The target was a hemerythrin from Anaerolineae, with this sequence: MYNPKTLNWSEEMGTGDPEIDAQHSYLINFFNELGESIRKGYAPEDIEKVLKIMRFYAEWHFEKEENCMERHHCPAAKINQNAHAVFIQKLNTYQKEYEQSGGSVELAIKIHENLTEWIVNHILVVDTQLRPCIADEK

The starting binder was a nanobody (VHH), with this sequence: QVQLVESGGGLVQVGGSLRLSCVVSGSFDEIFMMGWYRQAPGKRREMVADIFSFGAIFYAGSVKGRFTISRDNAKKTSYLQMNNVKPEDTGVYYCRLFTSGSYWGQGTQVTVSS

Backbone model:
Amino acid sequence: MYNPKTLNWSEEMGTGDPEIDAQHSYLINFFNELGESIRKGYAPEDIEKVLKIMRFYAEWHFEKEENCMERHHCPAAKINQNAHAVFIQKLNTYQKEYEQSGGSVELAIKIHENLTEWIVNHILVVDTQLRPCIADEK
Amino acid sequence: QVQLVESGGGLVQVGGSLRLSCVVSGSFDEIFMMGWYRQAPGKRREMVADIFSFGAIFYAGSVKGRFTISRDNAKKTSYLQMNNVKPEDTGVYYCRLFTSGSYWGQGTQVTVSS
Repeated sequence: MYNPKTLNWSEEMGTGDPEIDAQHSYLINFFNELGESIRKGYAPEDIEKVLKIMRFYAEWHFEKEENCMERHHCPAAKINQNAHAVFIQKLNTYQKEYEQSGGSVELAIKIHENLTEWIVNHILVVDTQLRPCIADEK
Repeated sequence: QVQLVESGGGLVQVGGSLRLSCVVSGSFDEIFMMGWYRQAPGKRREMVADIFSFGAIFYAGSVKGRFTISRDNAKKTSYLQMNNVKPEDTGVYYCRLFTSGSYWGQGTQVTVSS
């Protein structure tokens, strides 16, 4: 039985921009929703819908975050853009693989675990670099 | 084939209220997000509010508590209720639609006078 860990936003994830932080908190909620959908045994098409919504939300959020780093001339802006592009490609590949598998629960678990690990590390390591960038301009 | 028509812009006094509407027509896929963006003279276009099909709503910090975005799925319409407007709210307000692609309206002018 899949037993996903519930993720919570924490101060260590803080970027110094309250709008970006709120977006990160909601993005984390999508990963929690995906995990719960798998645990509850939702039908393959319902899990596919959660993955699709999560991808569109991530694209939207990445656009906002990338614009924020560009406005503040952050040194991490290019690294962040590249990391985001890689993540979207990975998510697209996972969506196709899940659909082609006919909704394998084992694949859904792998996707959830891998994407969750990626997003948490990305926020902690890359997105928090916005904080000193914003502070320097004040 | 997708058309976004904004309405409701105009002149409004500081502290007043204005309601913007955006009607979507044409042939399009599932609507994922509807939003309102604005551009003041000499400034970059910025997000004002985005409302997602799954119920999430995000506001720019400068308008939180004063503006309310809503949508009517049956009418394919989004609304922006602007309350307690300030001079910095002056600008062109654009409706945005996010489906399988991103589409913009032509914009409606909002001018806040003191």

The site lay on the target's helices, where Tyr26, Phe30, Ile53, Phe56, Tyr57 and Trp60 formed a largely aromatic surface, bordered by charged residues including Glu19, Lys49, Lys52, Glu59, Glu63 and Lys64. Numbering runs sequentially along each chain, without an antibody scheme, and every substitution is in the binder. All structures here were modeled, so each effect on binding is a prediction rather than a measurement.

Trial 1 made Met33Glu + Thr99Ala in the starting design, the initial running best. Met33, in CDR1, grazed target Trp60, and Thr99, in CDR3, grazed target Phe56. Next to the running best, the variant was predicted to bind worse. It had no reliable pose from which to read contacts. A charge beside the aromatic surface may have been costly, but either substitution could have been responsible.

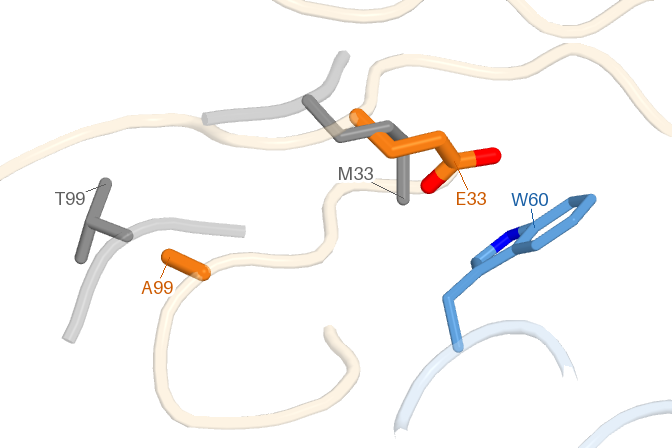
Met33Glu + Thr99Ala near target Trp60, with old side chains in gray, new ones in orange and target residues in blue. In every panel, a dashed line is a polar contact in that particular model; the text goes by what most predictions agree on, which may be fewer bonds.

Trial 2 made Phe32Val in CDR1, where the ring lay against target Ile53 and Phe56. The variant probably bound less strongly, by the prediction, and its placement was uncertain. Valine is hydrophobic but short, and likely could not cover the same surface.

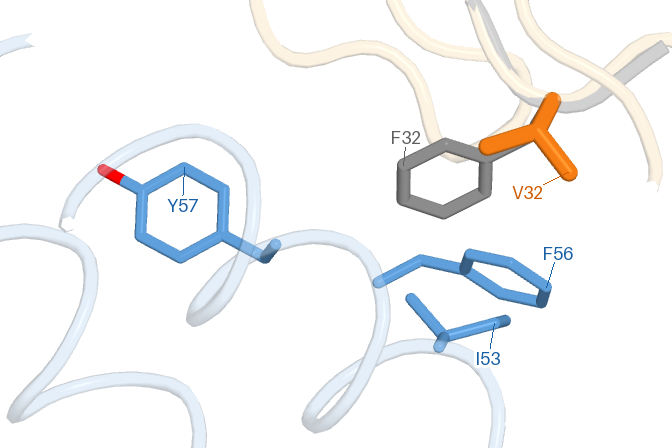
Phe32Val, laid onto the earlier design's pose, with target Ile53, Phe56 and Tyr57.

Trial 3 made Phe52His in CDR2, changing a ring that rested on target Tyr57 and Trp60. For binding, the substitution was predicted to be detrimental. No dependable pose emerged, but the smaller, more polar histidine plausibly made a poorer partner for these aromatic residues.

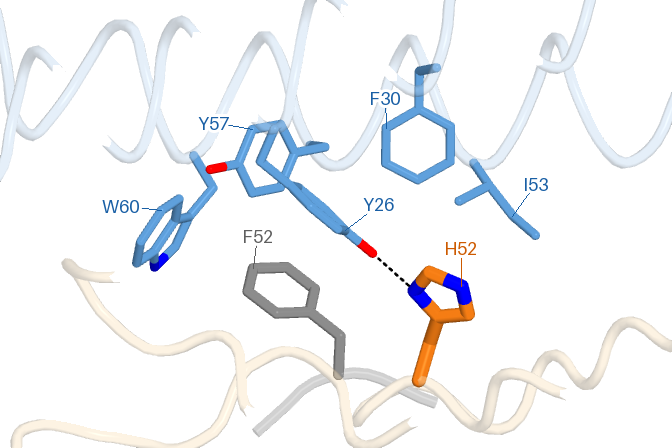
Phe52His with target Tyr26, Phe30, Ile53, Tyr57 and Trp60.

Trial 4 made Met33Thr alone, at the position that brushed target Trp60. Compared with the running best, the variant was expected to bind worse, and its pose was unresolved. So light a contact did not explain the loss, although a polar group may have been unwelcome here.

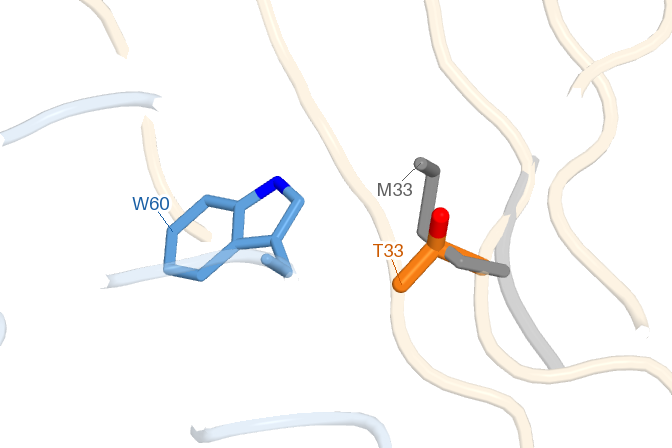
Met33Thr, laid onto the earlier design's pose, with target Trp60.

Trial 5 made Phe32Gln, again replacing the ring against target Ile53 and Phe56. The variant was predicted to bind less strongly and could not be placed with confidence. Glutamine reaches farther than valine but lacks a broad nonpolar face, so both results suggested that the ring mattered.

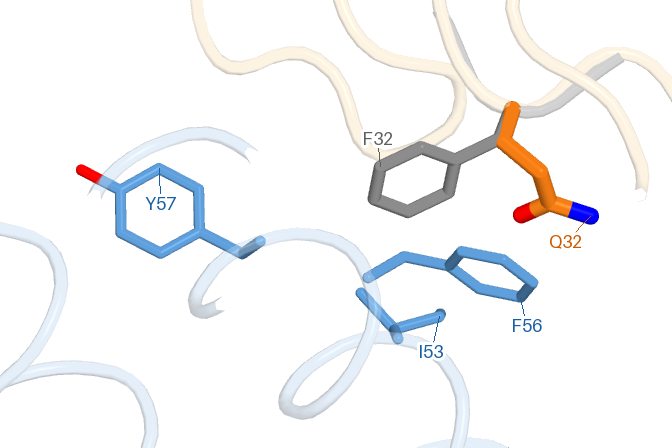
Phe32Gln, laid onto the earlier design's pose, with target Ile53, Phe56 and Tyr57.

Trial 6 made Phe52Tyr, adding a hydroxyl to the ring that met target Tyr57 and Trp60. The computed effect on binding was detrimental, with no trustworthy pose. Together with the histidine result, this suggested a snug, nonpolar spot with little tolerance for polar atoms.

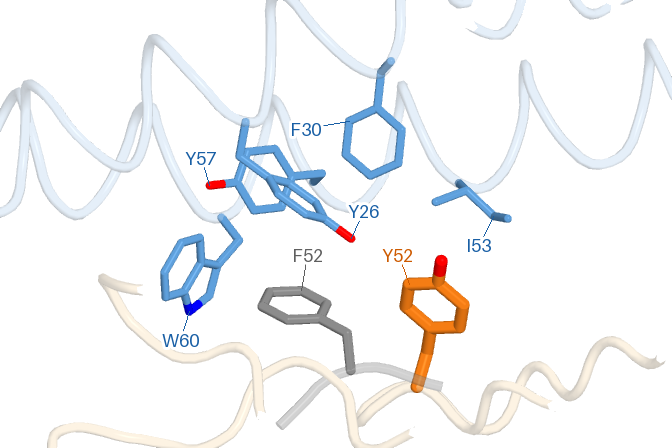
Phe52Tyr with target Tyr26, Phe30, Ile53, Tyr57 and Trp60.

Trial 7 made Asp50Asn in CDR2. The aspartate lay against target Trp60 and formed a hydrogen bond with it. Next to the running best, the variant was predicted to bind far worse, and its position was uncertain. Asparagine keeps nearly the same shape but is neutral, so the negative charge, close to target Lys64, was probably important.

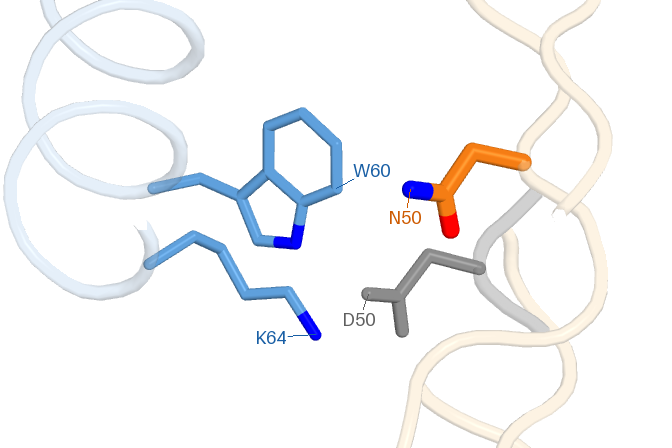
Asp50Asn with target Trp60 and Lys64.

Trial 8 made Ala56Met + Phe98Met. Binder Ala56, in CDR2, touched target Tyr26, while Phe98, in CDR3, leaned on target Phe56. The variant was expected to bind less strongly and lacked a reliable pose. Crowding at the alanine's position or loss of the ring could each have contributed.

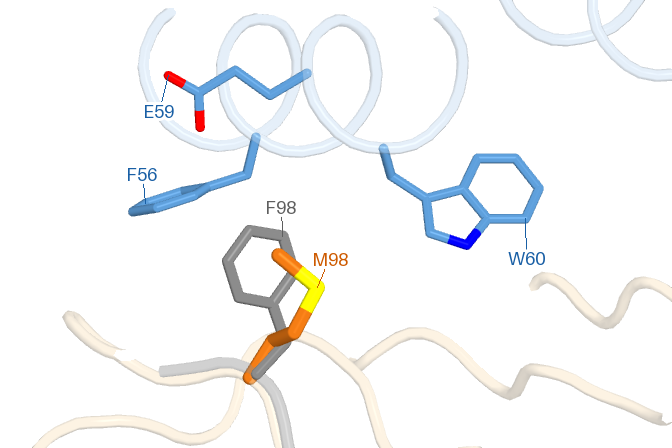
Phe98Met, laid onto the earlier design's pose, with target Phe56, Glu59 and Trp60.

Trial 9 made Arg96Tyr in CDR3. The arginine formed a salt bridge with target Glu63, while also sitting near the like charge of target Lys64. For binding, the substitution was predicted to be detrimental. The pose was unclear, but losing the salt bridge presumably outweighed any relief from repulsion.

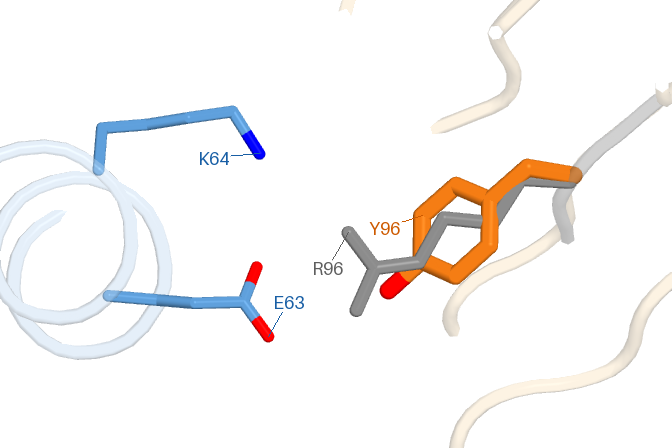
Arg96Tyr, laid onto the earlier design's pose, with target Glu63 and Lys64.

Trial 10 made Phe54Tyr + Phe98His. Phe54, in CDR2, nestled against target Tyr26, Phe30 and Ile53, and Phe98 met target Phe56. Against the running best, the variant was modeled to bind worse, with no settled pose. Both substitutions brought polar atoms to hydrophobic contacts, a possible cost that could not be assigned to either alone.

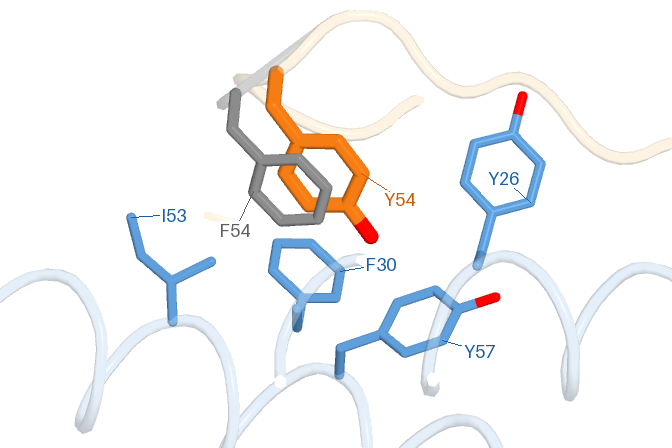
Phe54Tyr with target Tyr26, Phe30, Ile53 and Tyr57.

Trial 11 made Phe58Val in CDR2, where the ring spanned target Gln23, Tyr26, Tyr57 and Trp60. The variant was predicted to bind less strongly. Its contacts could not be established, but valine was probably too small to bridge residues on neighboring helices.

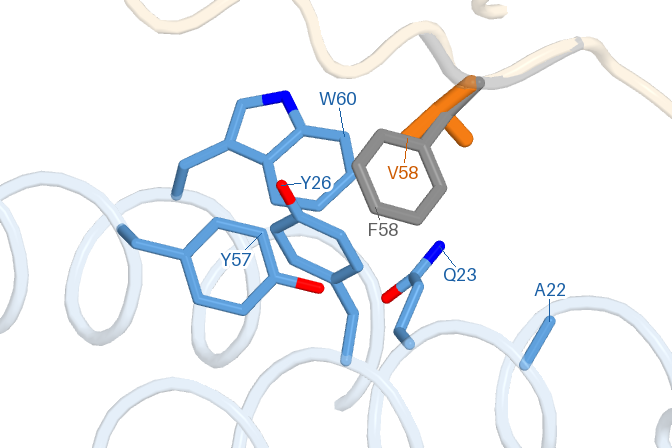
Phe58Val, laid onto the earlier design's pose, with target Ala22, Gln23, Tyr26, Tyr57 and Trp60.

Trial 12 made Phe98Arg, replacing the ring that leaned on target Phe56. The predicted effect on binding was strongly beneficial, and the variant became the running best. Arg98 kept the contact with Phe56 and added a salt bridge to target Glu59, although binder Phe32 lost touch with target Ile53. Arginine likely suited this boundary because it can lie along an aromatic ring while presenting its charge to an acidic neighbor.

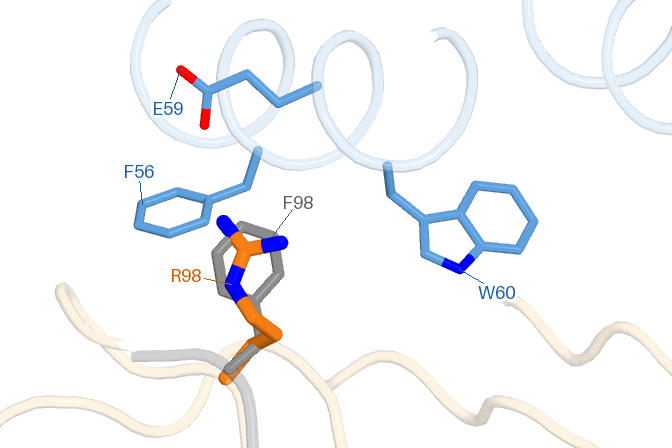
Phe98Arg with target Phe56, Glu59 and Trp60.

Trial 13 made Ala56Phe + Arg96Asn on the Arg98 design. Ala56 touched target Tyr26, and Arg96 paired with target Glu63 near Lys64. Next to the running best, the variant was predicted to bind far worse and had no dependable pose. Added bulk and a lost charge were both plausible causes, and their effects could not be separated.

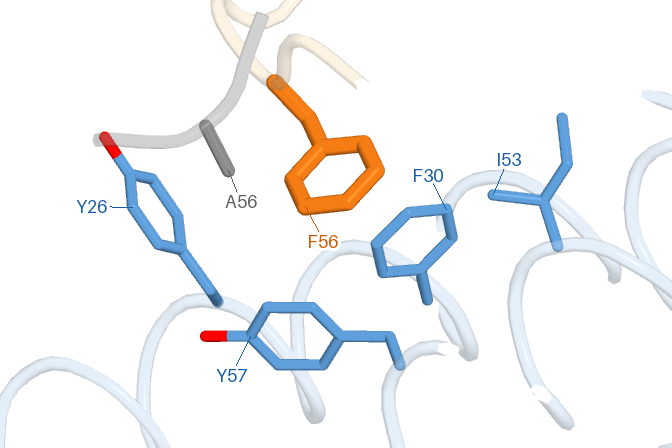
Ala56Phe with target Tyr26, Phe30, Ile53 and Tyr57.

Trial 14 made Asp50Leu. In the running best, the aspartate had a salt bridge to target Lys64 as well as its packing and hydrogen bond with Trp60. The variant was expected to bind much less strongly, and its placement was uncertain. Leucine can make neither polar interaction, and like asparagine it removed the charge, which again pointed to a need for the carboxylate.

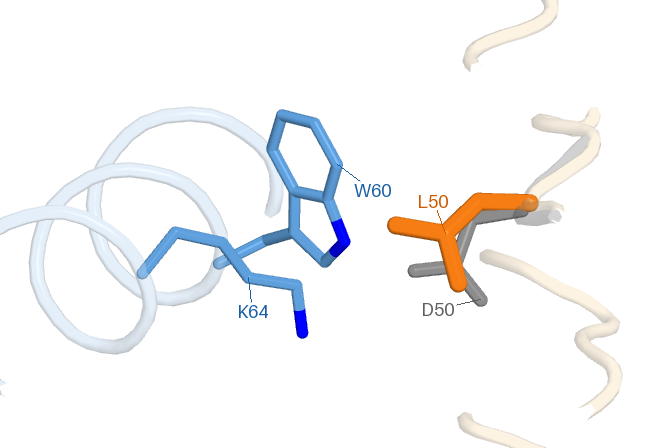
Asp50Leu, laid onto the earlier design's pose, with target Trp60 and Lys64.

Trial 15 made Arg98Ala, trimming the side chain that lay on target Phe56 and paired with Glu59. For binding, this was predicted to be highly detrimental, with no reliable pose. Alanine offers neither reach nor charge, so the earlier gain probably came from arginine's own interactions rather than simply from removing phenylalanine.

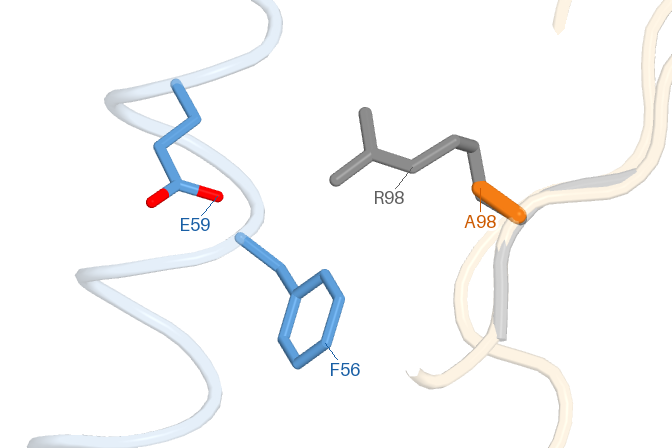
Arg98Ala, laid onto the earlier design's pose, with target Phe56 and Glu59.

Trial 16 made Phe32Tyr + Met33Val. Phe32 now rested against target Lys52 and Phe56, while Met33 still only skimmed Trp60. Compared with the running best, the variant was predicted to bind better, and both substitutions were carried forward. Tyr32 kept the ring's contacts and added a hydrogen bond to Lys52, whereas Val33 had no consistent target contact. Elsewhere, binder Arg98 gained packing against target Trp60 and a salt bridge to Glu63, while drawing near the like charge of Lys64, and binder Phe54 lost a contact with target Tyr57.

Tyrosine preserved the ring that valine and glutamine had removed at position 32, and valine at position 33 avoided the polarity of threonine and glutamate. Either may have helped, but neither was tested alone.

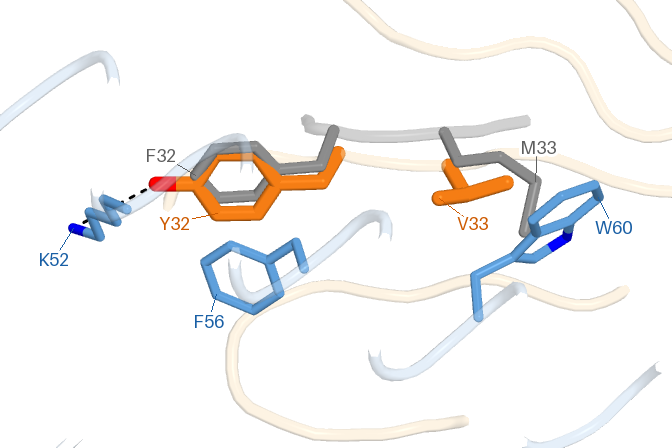
Phe32Tyr + Met33Val with target Lys52, Phe56 and Trp60.

Trial 17 made Ile31Phe in CDR1, where the isoleucine had no lasting contact with the target. The variant was predicted to bind more strongly and became the running best. Phe31 settled against target Lys49, Lys52, Ile53 and Phe56, probably because its larger ring could reach the hydrophobic residues and the nonpolar stems of the lysines.

The surrounding contacts shifted too. Binder Val33 now met target Phe56 and Trp60, and binder Phe52 also reached Phe56. Binder Tyr32 left Phe56, binder Phe54 left target Tyr26, and Arg98 was no longer close to target Lys64. The gain may therefore have reflected a wider adjustment of the fit.

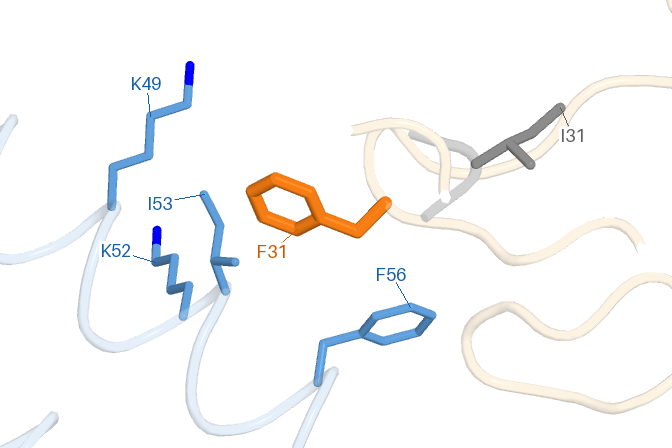
Ile31Phe with target Lys49, Lys52, Ile53 and Phe56.

Trial 18 made Tyr59Asp in CDR2, where the tyrosine made only glancing contact with target Glu19. For binding, the substitution was predicted to be roughly neutral, and the running best was retained. Asp59 had the same marginal contact, suggesting that this position was too peripheral for size or charge to matter much.

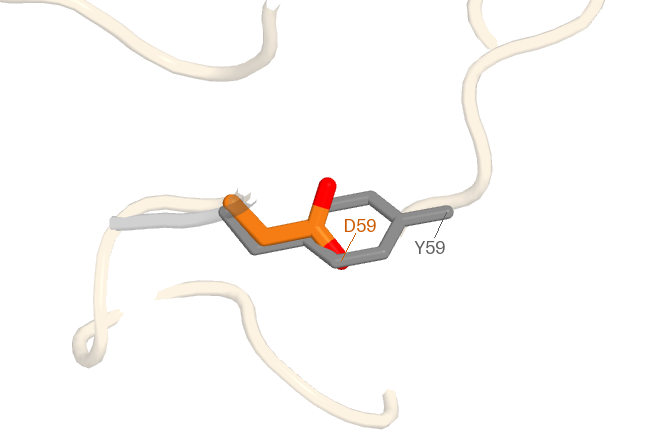
Tyr59Asp, with no target residue close enough to be drawn.

The best design overall came from trial 17 and carried Ile31Phe + Phe32Tyr + Met33Val + Phe98Arg. It had a confidently modeled interface and was predicted to bind far better than the starting design.

Its sequence was: QVQLVESGGGLVQVGGSLRLSCVVSGSFDEFYVMGWYRQAPGKRREMVADIFSFGAIFYAGSVKGRFTISRDNAKKTSYLQMNNVKPEDTGVYYCRLRTSGSYWGQGTQVTVSS

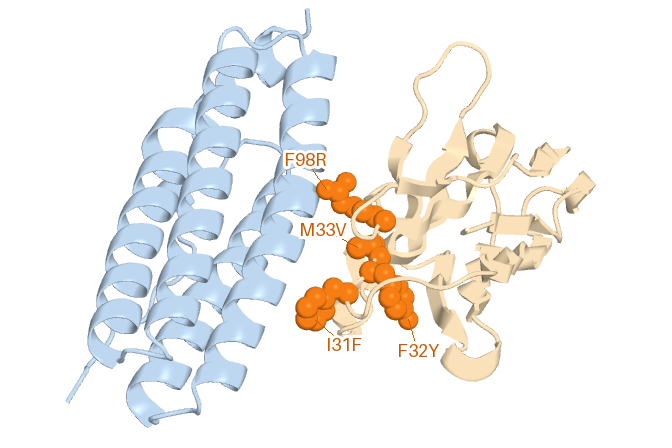
The whole final complex, with the target in pale blue, the binder in pale orange and side chains that differ from the start as orange spheres.

Against this target, the predictions favored nonpolar rings over the aromatic surface: binder Phe31 beside target Ile53 and Phe56, Phe52 on Phe56, Tyr57 and Trp60, and Phe58 across Gln23, Tyr26, Tyr57 and Trp60. Binder Phe54 and Ala56 completed this cover, though each was changed only alongside another substitution. Tyr32 and Val33 were favored as a pair, but the tyrosine's hydrogen bond was not among the final contacts.

Around that surface, the predictions favored complementary charges: binder Asp50 for target Trp60 and Lys64, and Arg96 and Arg98 for the acidic edge, where both finally paired with target Glu63. Binder Glu30 also paired with target Lys49, and framework Tyr37 and the Gly61 backbone formed hydrogen bonds to target Lys64 and Glu19, respectively, though these positions went untested. The changes to avoid, by these predictions, were removing the charge at binder positions 50, 96 or 98, giving up the ring at 32 or 58, and introducing polar side chains at 33 or 52.